Engineer: How can a small protein cover a patch of leucines and isoleucines without stranding the charged arginines among them? That is the problem posed by this PIN domain-containing protein from Terriglobia.

The target sequence is: MPGYFLDTSAFAKLYHQEAGSQYVERLVEQKGSTAVVSRLSLVEIESVIAIKVRIGELDAAGQHLSRRRLLADISQGRVRIGPSIDERHYQIARRLLVRYGVAMALRTLDAVQLAVALDLQQAGLISVIVAADKRLCRVAEECACPTIDPGDPRVTTP

The starting minibinder is: RLSREEDVEFLIDLFKKFLKRAKDSNGFDFEDNFEIFVELIEEELEEVSDDEEFEILKELKREIKKALRR

Predicted complex (target, then binder):
Amino acid sequence: MPGYFLDTSAFAKLYHQEAGSQYVERLVEQKGSTAVVSRLSLVEIESVIAIKVRIGELDAAGQHLSRRRLLADISQGRVRIGPSIDERHYQIARRLLVRYGVAMALRTLDAVQLAVALDLQQAGLISVIVAADKRLCRVAEECACPTIDPGDPRVTTP
Amino acid sequence: RLSREEDVEFLIDLFKKFLKRAKDSNGFDFEDNFEIFVELIEEELEEVSDDEEFEILKELKREIKKALRR
């Protein structure tokens, strides 16, 4: 059964309708699949929702529903929370930045996300990174981790 | 207006569903994910002023911690 790591850019699509939302929704509801988010994504999702409220894309009712949907997704196992981020992940992230920070413009939070994902891939718990972030996807592919961009029209619908 | 009471019932229902999944699973995300989920639920409930509901959730949290011990 496929294991997916959802970067925050994909994870957020569950909680505000946008390009690719239907793809991610089908993915997490797919029978027998595993969708994992990092503990960093639990922090980042709050920032994404707050931004959408500030810019008027969500109102207070929408924010309330997003939090309830998040809790339901975790409670029912549609989204699983990844492991504690520890020194091993920070060392991997640092090495990724040494290699790709200049060459591919990899940024700090993306490096931490990728470090968690690659660690899970090595453990056999995920096989694909789902991210609407071209830079993150390119670096992941360089690290031999396949990616899916749910915002790509060719991925979500014909 | 029944939305506050419905919100608390919804949160309690989610807590019970998570507890059932936690008791049925010895999987990877069991112990650490339980603590995070409990904290997320408690944060939602901190906006609730009803002491009775707060005590019910403390009791459920204790039951979940008991289920995690092996």
């Amino acid at each position: 059964m496929p294991g997916y790591f959802l970067d925050t850019s994909a994870f957020a699509k569950l909680y505000h309708q946008e390009a690719g939302s239907q793809y991610v929704e089908r993915l997490v509801e797919q029978k027998g699949s595993t969708a994992v988010v990092s503990r960093l994504s639990l922090v980042e999702i709050e920032s994404v929702i707050a931004i959408k409220v500030r810019i008027g894309e969500l109102d207070a009712a929408g924010q309330h529903l997003s939090r309830r949907r998040l809790l339901a997704d975790i409670s029912q196992g549609r989204v699983r929370i990844g492991p504690s981020i520890d020194e091993r992940h920070y060392q991997i992230a640092r090495r990724l930045l040494v290699r790709y920070g200049v060459a591919m413009a990899l940024r700090t939070l993306d490096a931490v996300q990728l470090a968690v994902a690659l660690d899970l891939q090595q453990a056999g718990l995920i096989s694909v990174i789902v991210a609407a972030d071209k830079r993150l996807c390119r670096v992941a592919e360089e690290c031999a981790c396949p990616t899916i961009d749910p915002g790509d029209p060719r991925v979500t619908t014909p | 207006r029944l939305s506050r009471e419905e919100d608390v019932e919804f949160l309690i229902d989610l807590f019970k569903k998570f507890l059932k999944r936690a008791k049925d699973s010895n999987g990877f995300d069991f112990e650490d994910n339980f603590e995070i989920f409990v904290e997320l639920i408690e944060e939602e409930l901190e906006e609730v002023s009803d002491d009775e509901e707060f005590e019910i959730l403390k009791e459920l949290k204790r039951e979940i911690k008991k289920a995690l011990r092996r």

Analyst: All structures and binding effects here are computed, with no experimental measurement behind them. The starting binder has no reliably predicted placement on the target.

Engineer: Would D to K at position 32 be a step backward?

Analyst: Yes, predicted binding worsens. The mutation reverses a charge in the binder's second helix, but neither version docks convincingly, so contacts cannot explain it.

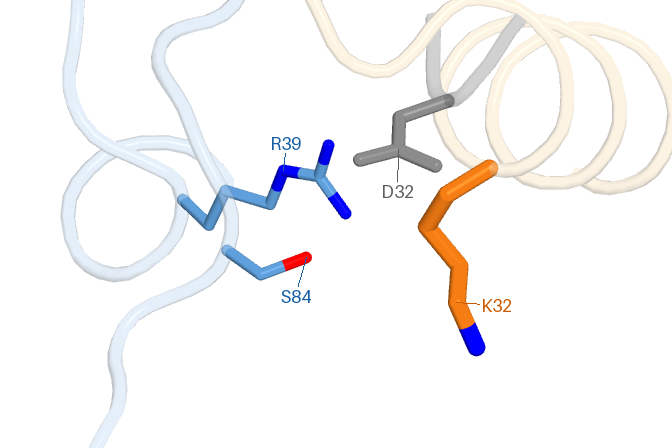
D to K at position 32 near target R39 and S84, with old side chains gray, new ones orange and target residues blue. The close-ups each come from a single predicted structure, whose polar contacts are dashed; the text follows the consensus of the predictions, so the two can differ.

Engineer: Does K to Y at position 17 bind more tightly or more loosely?

Analyst: More loosely, by prediction. An aromatic ring replaces a flexible charge in the first helix, and placement remains uncertain.

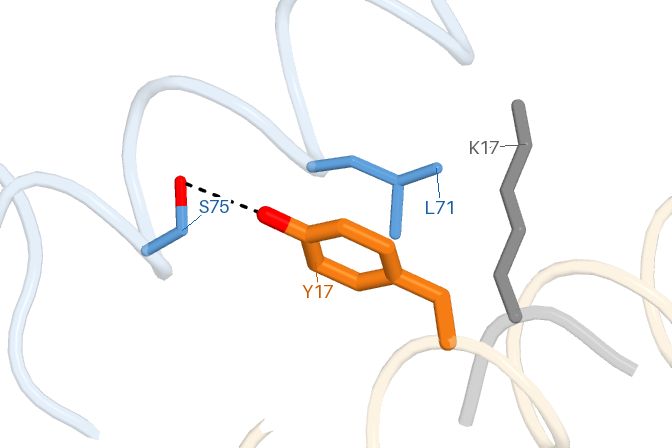
K to Y at position 17 near target L71 and S75, with the old binder overlaid on the new pose.

Engineer: Assess whether D to Q at position 7, with V to I at position 48, damages binding.

Analyst: It doesn't; predicted binding improves, and a credible pose emerges. The binder's Q7 hydrogen-bonds to and rests against the target's R68, while I48, in a loop, meets the target's H64. Either mutation could be responsible, and both enter the parent sequence.

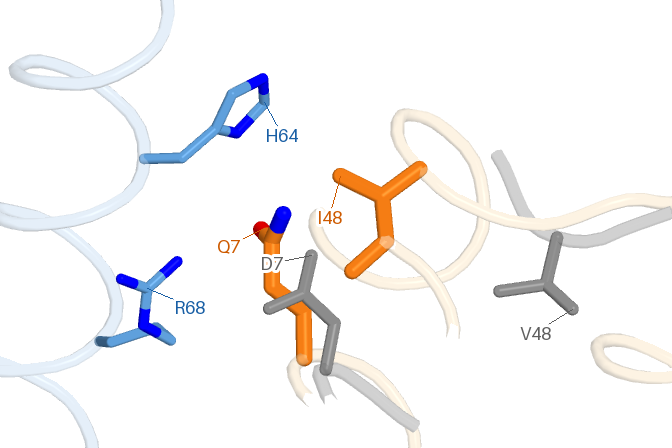
D to Q at position 7 and V to I at position 48, with target H64 and R68.

Engineer: Would K to N at position 17 set us back?

Analyst: No, it is a predicted step forward, and it is kept. Lysine only grazes the target's S75 and Q76, whereas asparagine settles against both, suggesting that a compact amide suits this polar spot. The binder's F10 also reaches the target's L71, though Q7 releases R68.

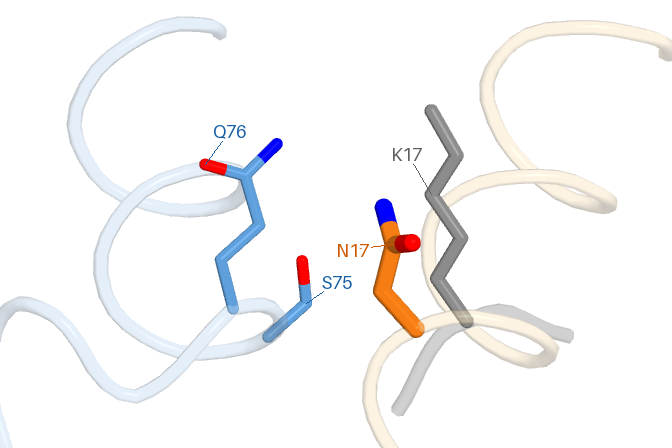
K to N at position 17, with target S75 and Q76.

Engineer: Is binding tighter or looser with N to Y at position 17 and I to W at position 36?

Analyst: Far looser in the prediction, with no trustworthy pose. The parent's N17 lies against the target's S75 and Q76, and its I36 against R39 and I81. Either larger ring might crowd the interface.

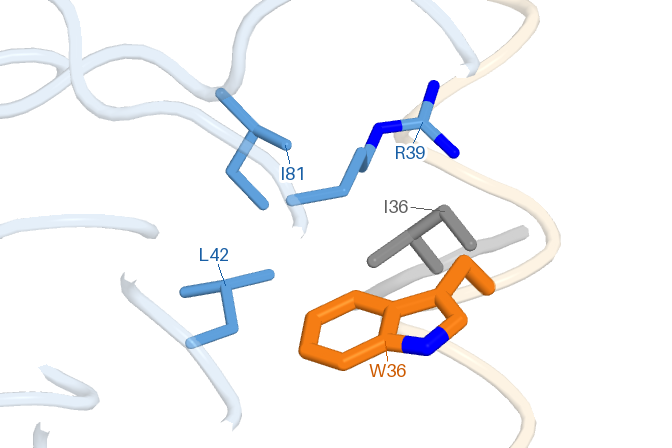
I to W at position 36, overlaid on the earlier pose, with target R39, L42 and I81.

Engineer: Assess whether L to M at position 40, with R to K at position 69, does damage.

Analyst: It does; predicted binding suffers badly. Leucine touches the target's L42 and makes a backbone hydrogen bond to R67, while methionine lies against L70, L71 and I74 instead. Position 69, in the third helix, makes no lasting contact either way. This candidate alone cannot separate the mutations.

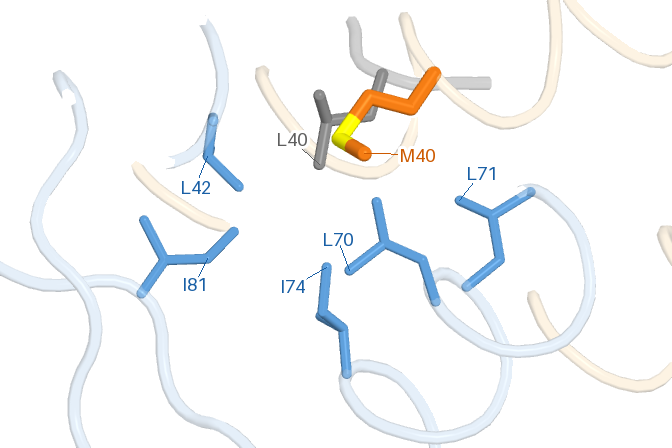
L to M at position 40, with target L42, L70, L71, I74 and I81.

Engineer: Would L to G at position 2, with L to V at position 14, be a step backward?

Analyst: Yes, predicted binding worsens sharply, and docking becomes uncertain. The parent's L2 leans on the target's R68, and L14 covers L71, A72 and S75. Both mutations remove nonpolar surface, so either could be costly.

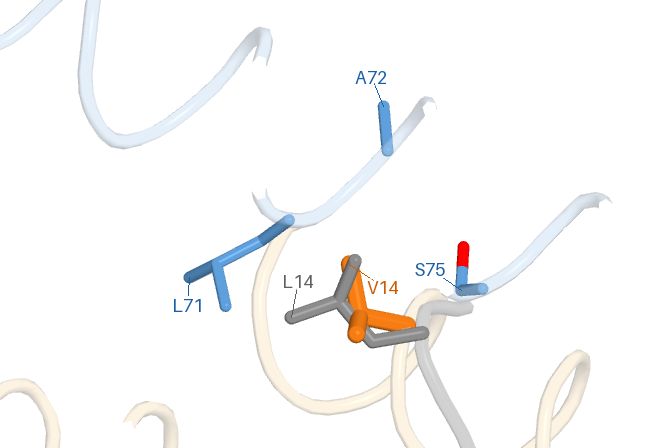
L to V at position 14, with target L71, A72 and S75.

Engineer: Does N to S at position 17 tighten or loosen binding?

Analyst: It loosens modelled binding. Serine hardly reaches the target's S75 and Q76, and the binder shifts. Since long lysine also makes poor contact, a matching size seems to matter alongside polarity.

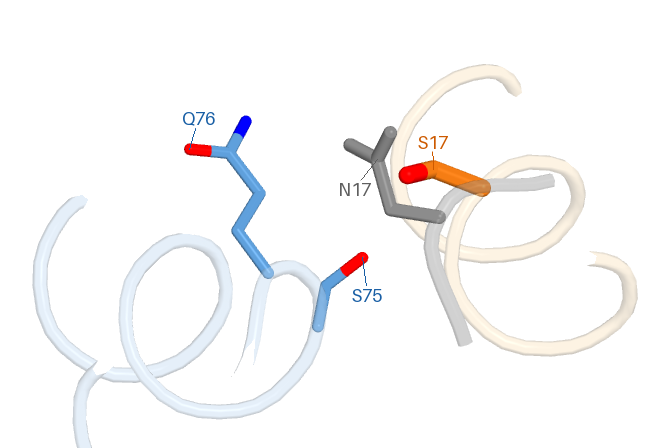
N to S at position 17, with target S75 and Q76.

Engineer: Assess whether F to Y at position 18, with I to D at position 36, hurts binding.

Analyst: It doesn't; predicted binding is about level, and the parent stays. Phenylalanine covers the target's I74 and S75, while tyrosine only brushes S75. At position 36, packing against the target's R39 and I81 gives way to a salt bridge with R39. The binder's D29 also pairs with R39 as D32 lets go, so gains may offset losses.

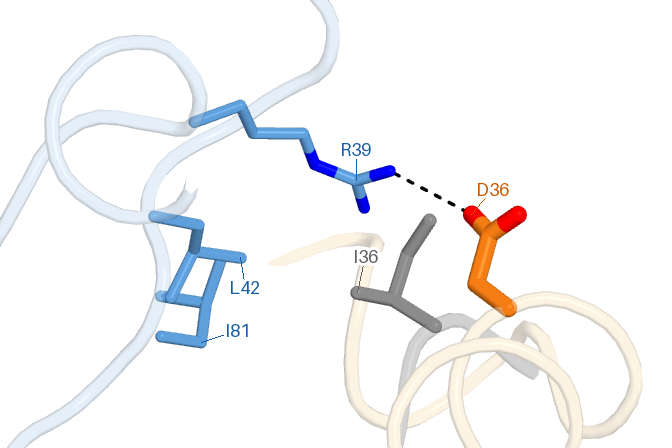
I to D at position 36, with target R39, L42 and I81.

Engineer: Would L to M at position 40 alone be a step backward?

Analyst: Yes, a large one in the prediction, so this mutation is harmful by itself. Methionine again trades the target's L42 and R67 for L70, L71 and I74, and the binder's D32 loses its salt bridge with R39. Branched leucine may seat the helix better than a flexible, unbranched chain.

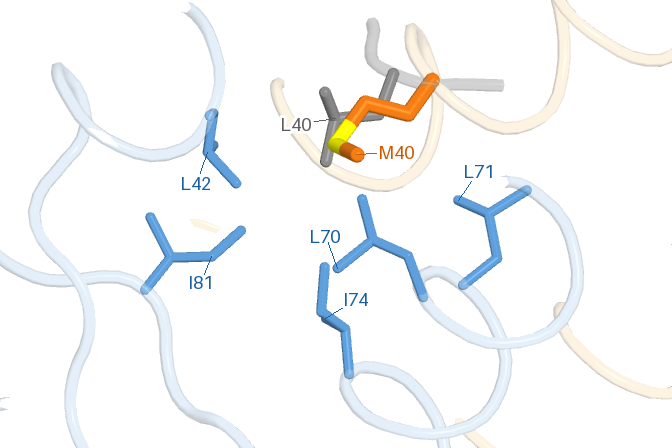
L to M at position 40, with target L42, L70, L71, I74 and I81.

Engineer: Is binding tighter or looser with N to Y at position 17 and S to E at position 25?

Analyst: Much looser, as modelled, with no dependable placement. In the parent, N17 meets the target's S75 and Q76, and the loop residue S25 makes a backbone hydrogen bond to R80. Every candidate with Y17 fares worse, making it a suspect, though E25 may contribute.

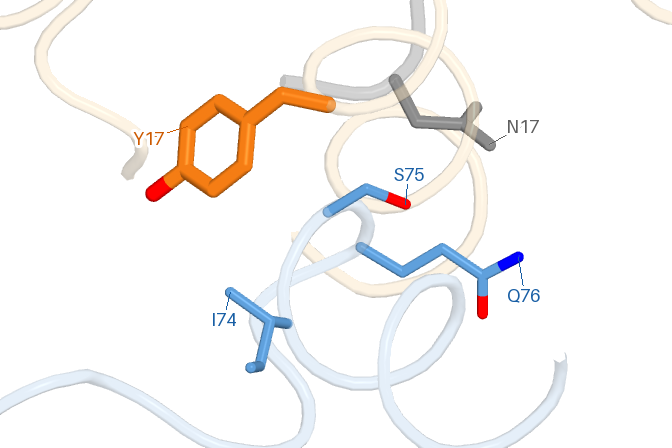
N to Y at position 17, overlaid on the earlier pose, with target I74, S75 and Q76.

Engineer: Assess whether F to L at position 18 damages binding.

Analyst: It does; predicted binding suffers greatly, and the pose becomes unreliable. The parent's F18 covers the target's I74 and S75, with a hydrogen bond between its backbone and that of S75. An aromatic ring may be needed, since the candidate containing tyrosine holds level.

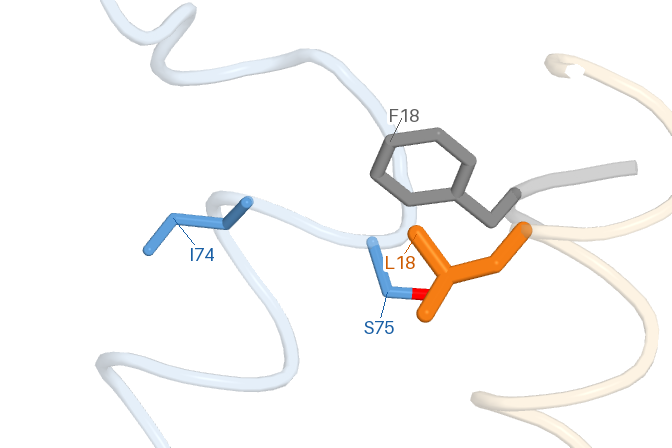
F to L at position 18, with target I74 and S75.

Engineer: Would F to L at position 10 lose ground?

Analyst: Yes, computed binding worsens. Phenylalanine lies against the target's R68 and L71, but leucine scarcely touches R68, and the binder moves. A broad ring probably covers the arginine better.

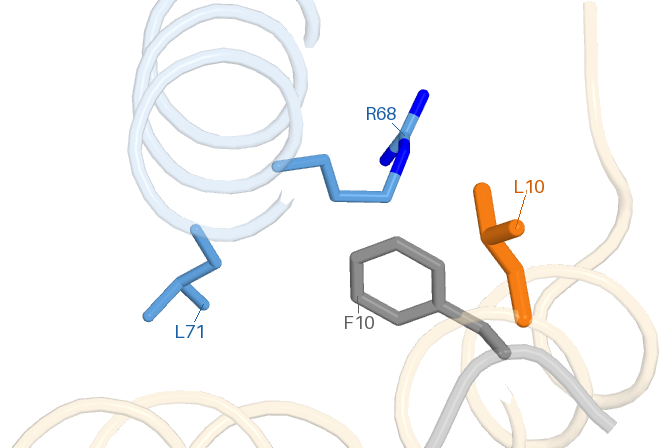
F to L at position 10, with target R68 and L71.

Engineer: Does F to A at position 30 bind more tightly or more loosely?

Analyst: Far more tightly, by prediction, and it becomes the parent sequence. Neither side chain, in the second helix, has a steady target contact. Elsewhere, the binder's N17 gains a hydrogen bond to the target's S75 and N33 packs against I81, while F10 leaves L71. Removing bulk may let the helices settle differently, but the contacts don't establish why the gain is so large.

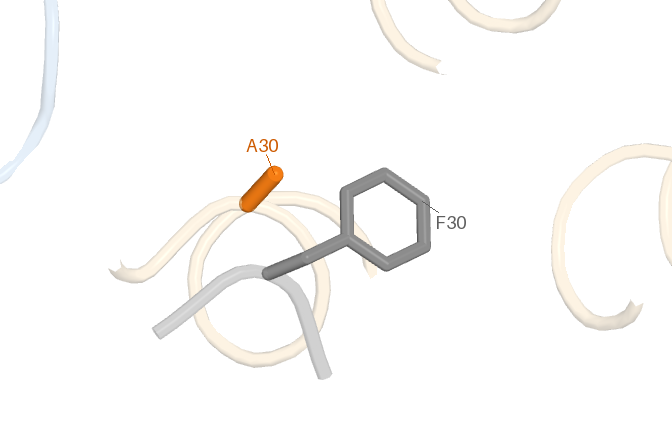
F to A at position 30, with no target residue close enough to draw.

Engineer: Assess whether R to P at position 4 harms binding.

Analyst: It does; predicted binding falls steeply. Neither residue holds the target, but proline may distort the start of the first helix. The binder's L2 slips off the target's R68, and N17 stops packing against S75 and Q76.

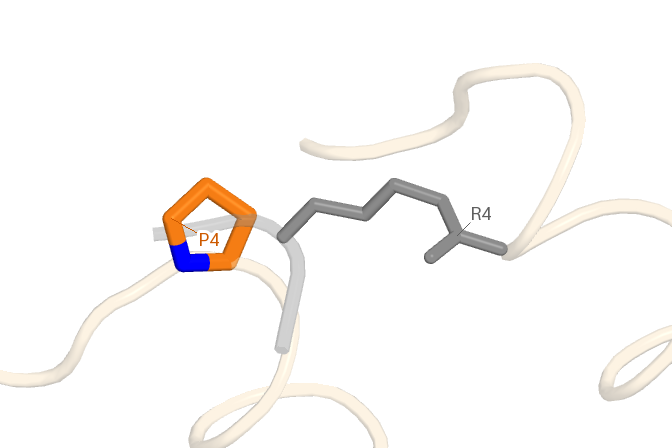
R to P at position 4, with no target residue close enough to draw.

Engineer: Would Q to D at position 7, with F to L at position 10, be a step backward?

Analyst: Yes, a big predicted one. Q7 has no lasting contact in this parent, whereas aspartate bonds to the target's H64 and forms a salt bridge with R68. Position 10 still touches R68, but L2 and N17 lose their packing. Leucine at position 10 is unfavorable alone in the earlier parent, so aspartate's share is unclear.

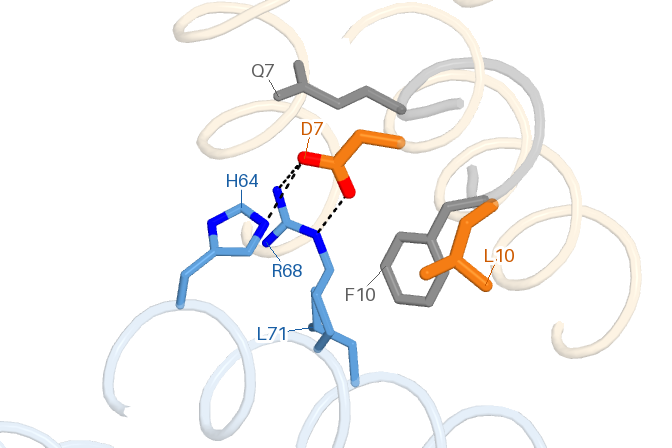
F to L at position 10 and Q to D at position 7, with target H64, R68 and L71.

Engineer: Does E to M at position 47 tighten or loosen binding?

Analyst: It greatly loosens modelled binding. Glutamate makes no steady contact, while methionine reaches the target's H64 and R67. However, the binder's L40 loses its backbone bond to R67, and N17 its packing. The new contact may pull the binder out of position.

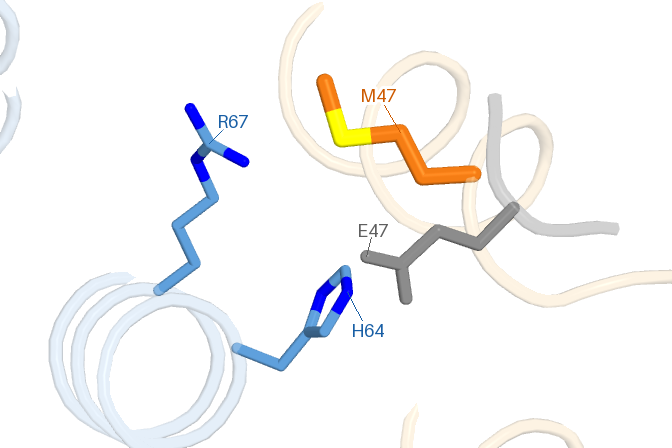
E to M at position 47 near target H64 and R67, with the old binder overlaid on the new pose.

Engineer: Assess whether Q to D at position 7, with G to K at position 27, damages binding.

Analyst: It does; predicted binding suffers heavily. Aspartate again gains a salt bridge with the target's R68, and position 27 stays clear of the target. The binder's N17 and L40 lose hydrogen bonds to S75 and R67. Replacing glycine could strain the loop, but neither mutation is isolated.

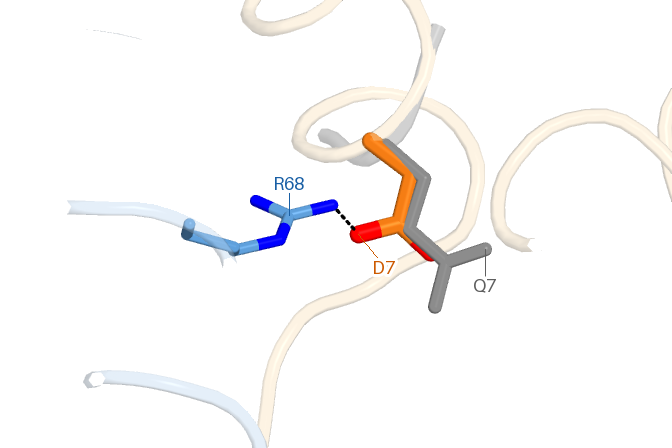
Q to D at position 7, with target R68.

Engineer: Would L to M at position 40 be a step backward in the current parent?

Analyst: Yes, predicted binding again worsens sharply. Leucine here touches the target's L71 and keeps its backbone bond to R67. Methionine spreads across L70, L71 and I74, the binder shifts, and L2 and N17 lose their packing. Touching more nonpolar residues apparently cannot compensate.

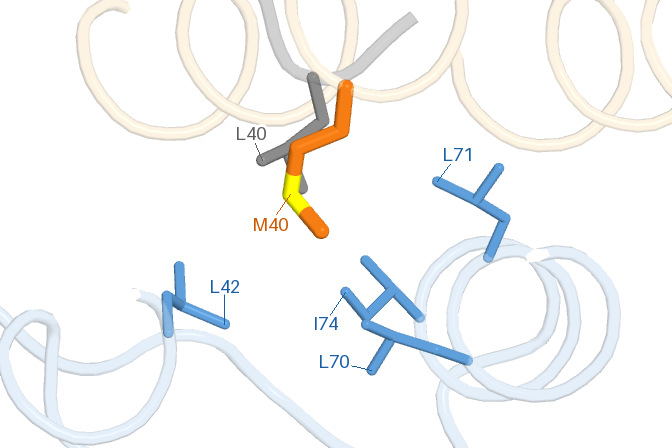
L to M at position 40, with target L42, L70, L71 and I74.

Engineer: Which design is best overall?

Analyst: The candidate carrying Q7, N17, A30 and I48, with a confidently modelled interface and far better predicted binding than the start.

Its sequence is: RLSREEQVEFLIDLFKNFLKRAKDSNGFDAEDNFEIFVELIEEELEEISDDEEFEILKELKREIKKALRR

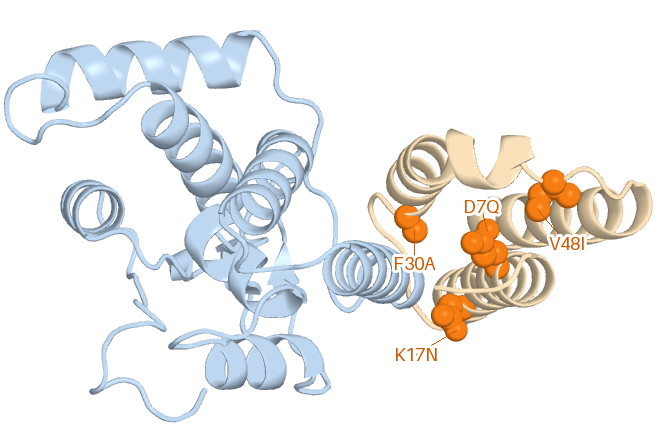
The final complex, with the target pale blue, the binder pale orange and side chains that differ from the start as orange spheres.

Engineer: What does this target want from a binder?

Analyst: The predictions favor a nonpolar core, with the binder's L14, F18, F37, L40 and I41 covering the target's surface around L71, I74 and S75. The best-supported choices are leucine at position 40, aromatic rings at 10 and 18, asparagine at 17 facing the target's S75 and Q76, and little bulk at 30.

Around that core, the binder's D32 and E44 pair with the target's R39 and R67, L2 and F10 rest on R68, and N33 and I36 meet I81, though these are not all tested singly.

The predictions argue against methionine at binder positions 40 and 47, tyrosine or serine at 17, leucine at 10 or 18, and proline at 4. They also caution against adding a contact at the edge while giving up those that already seat the helices.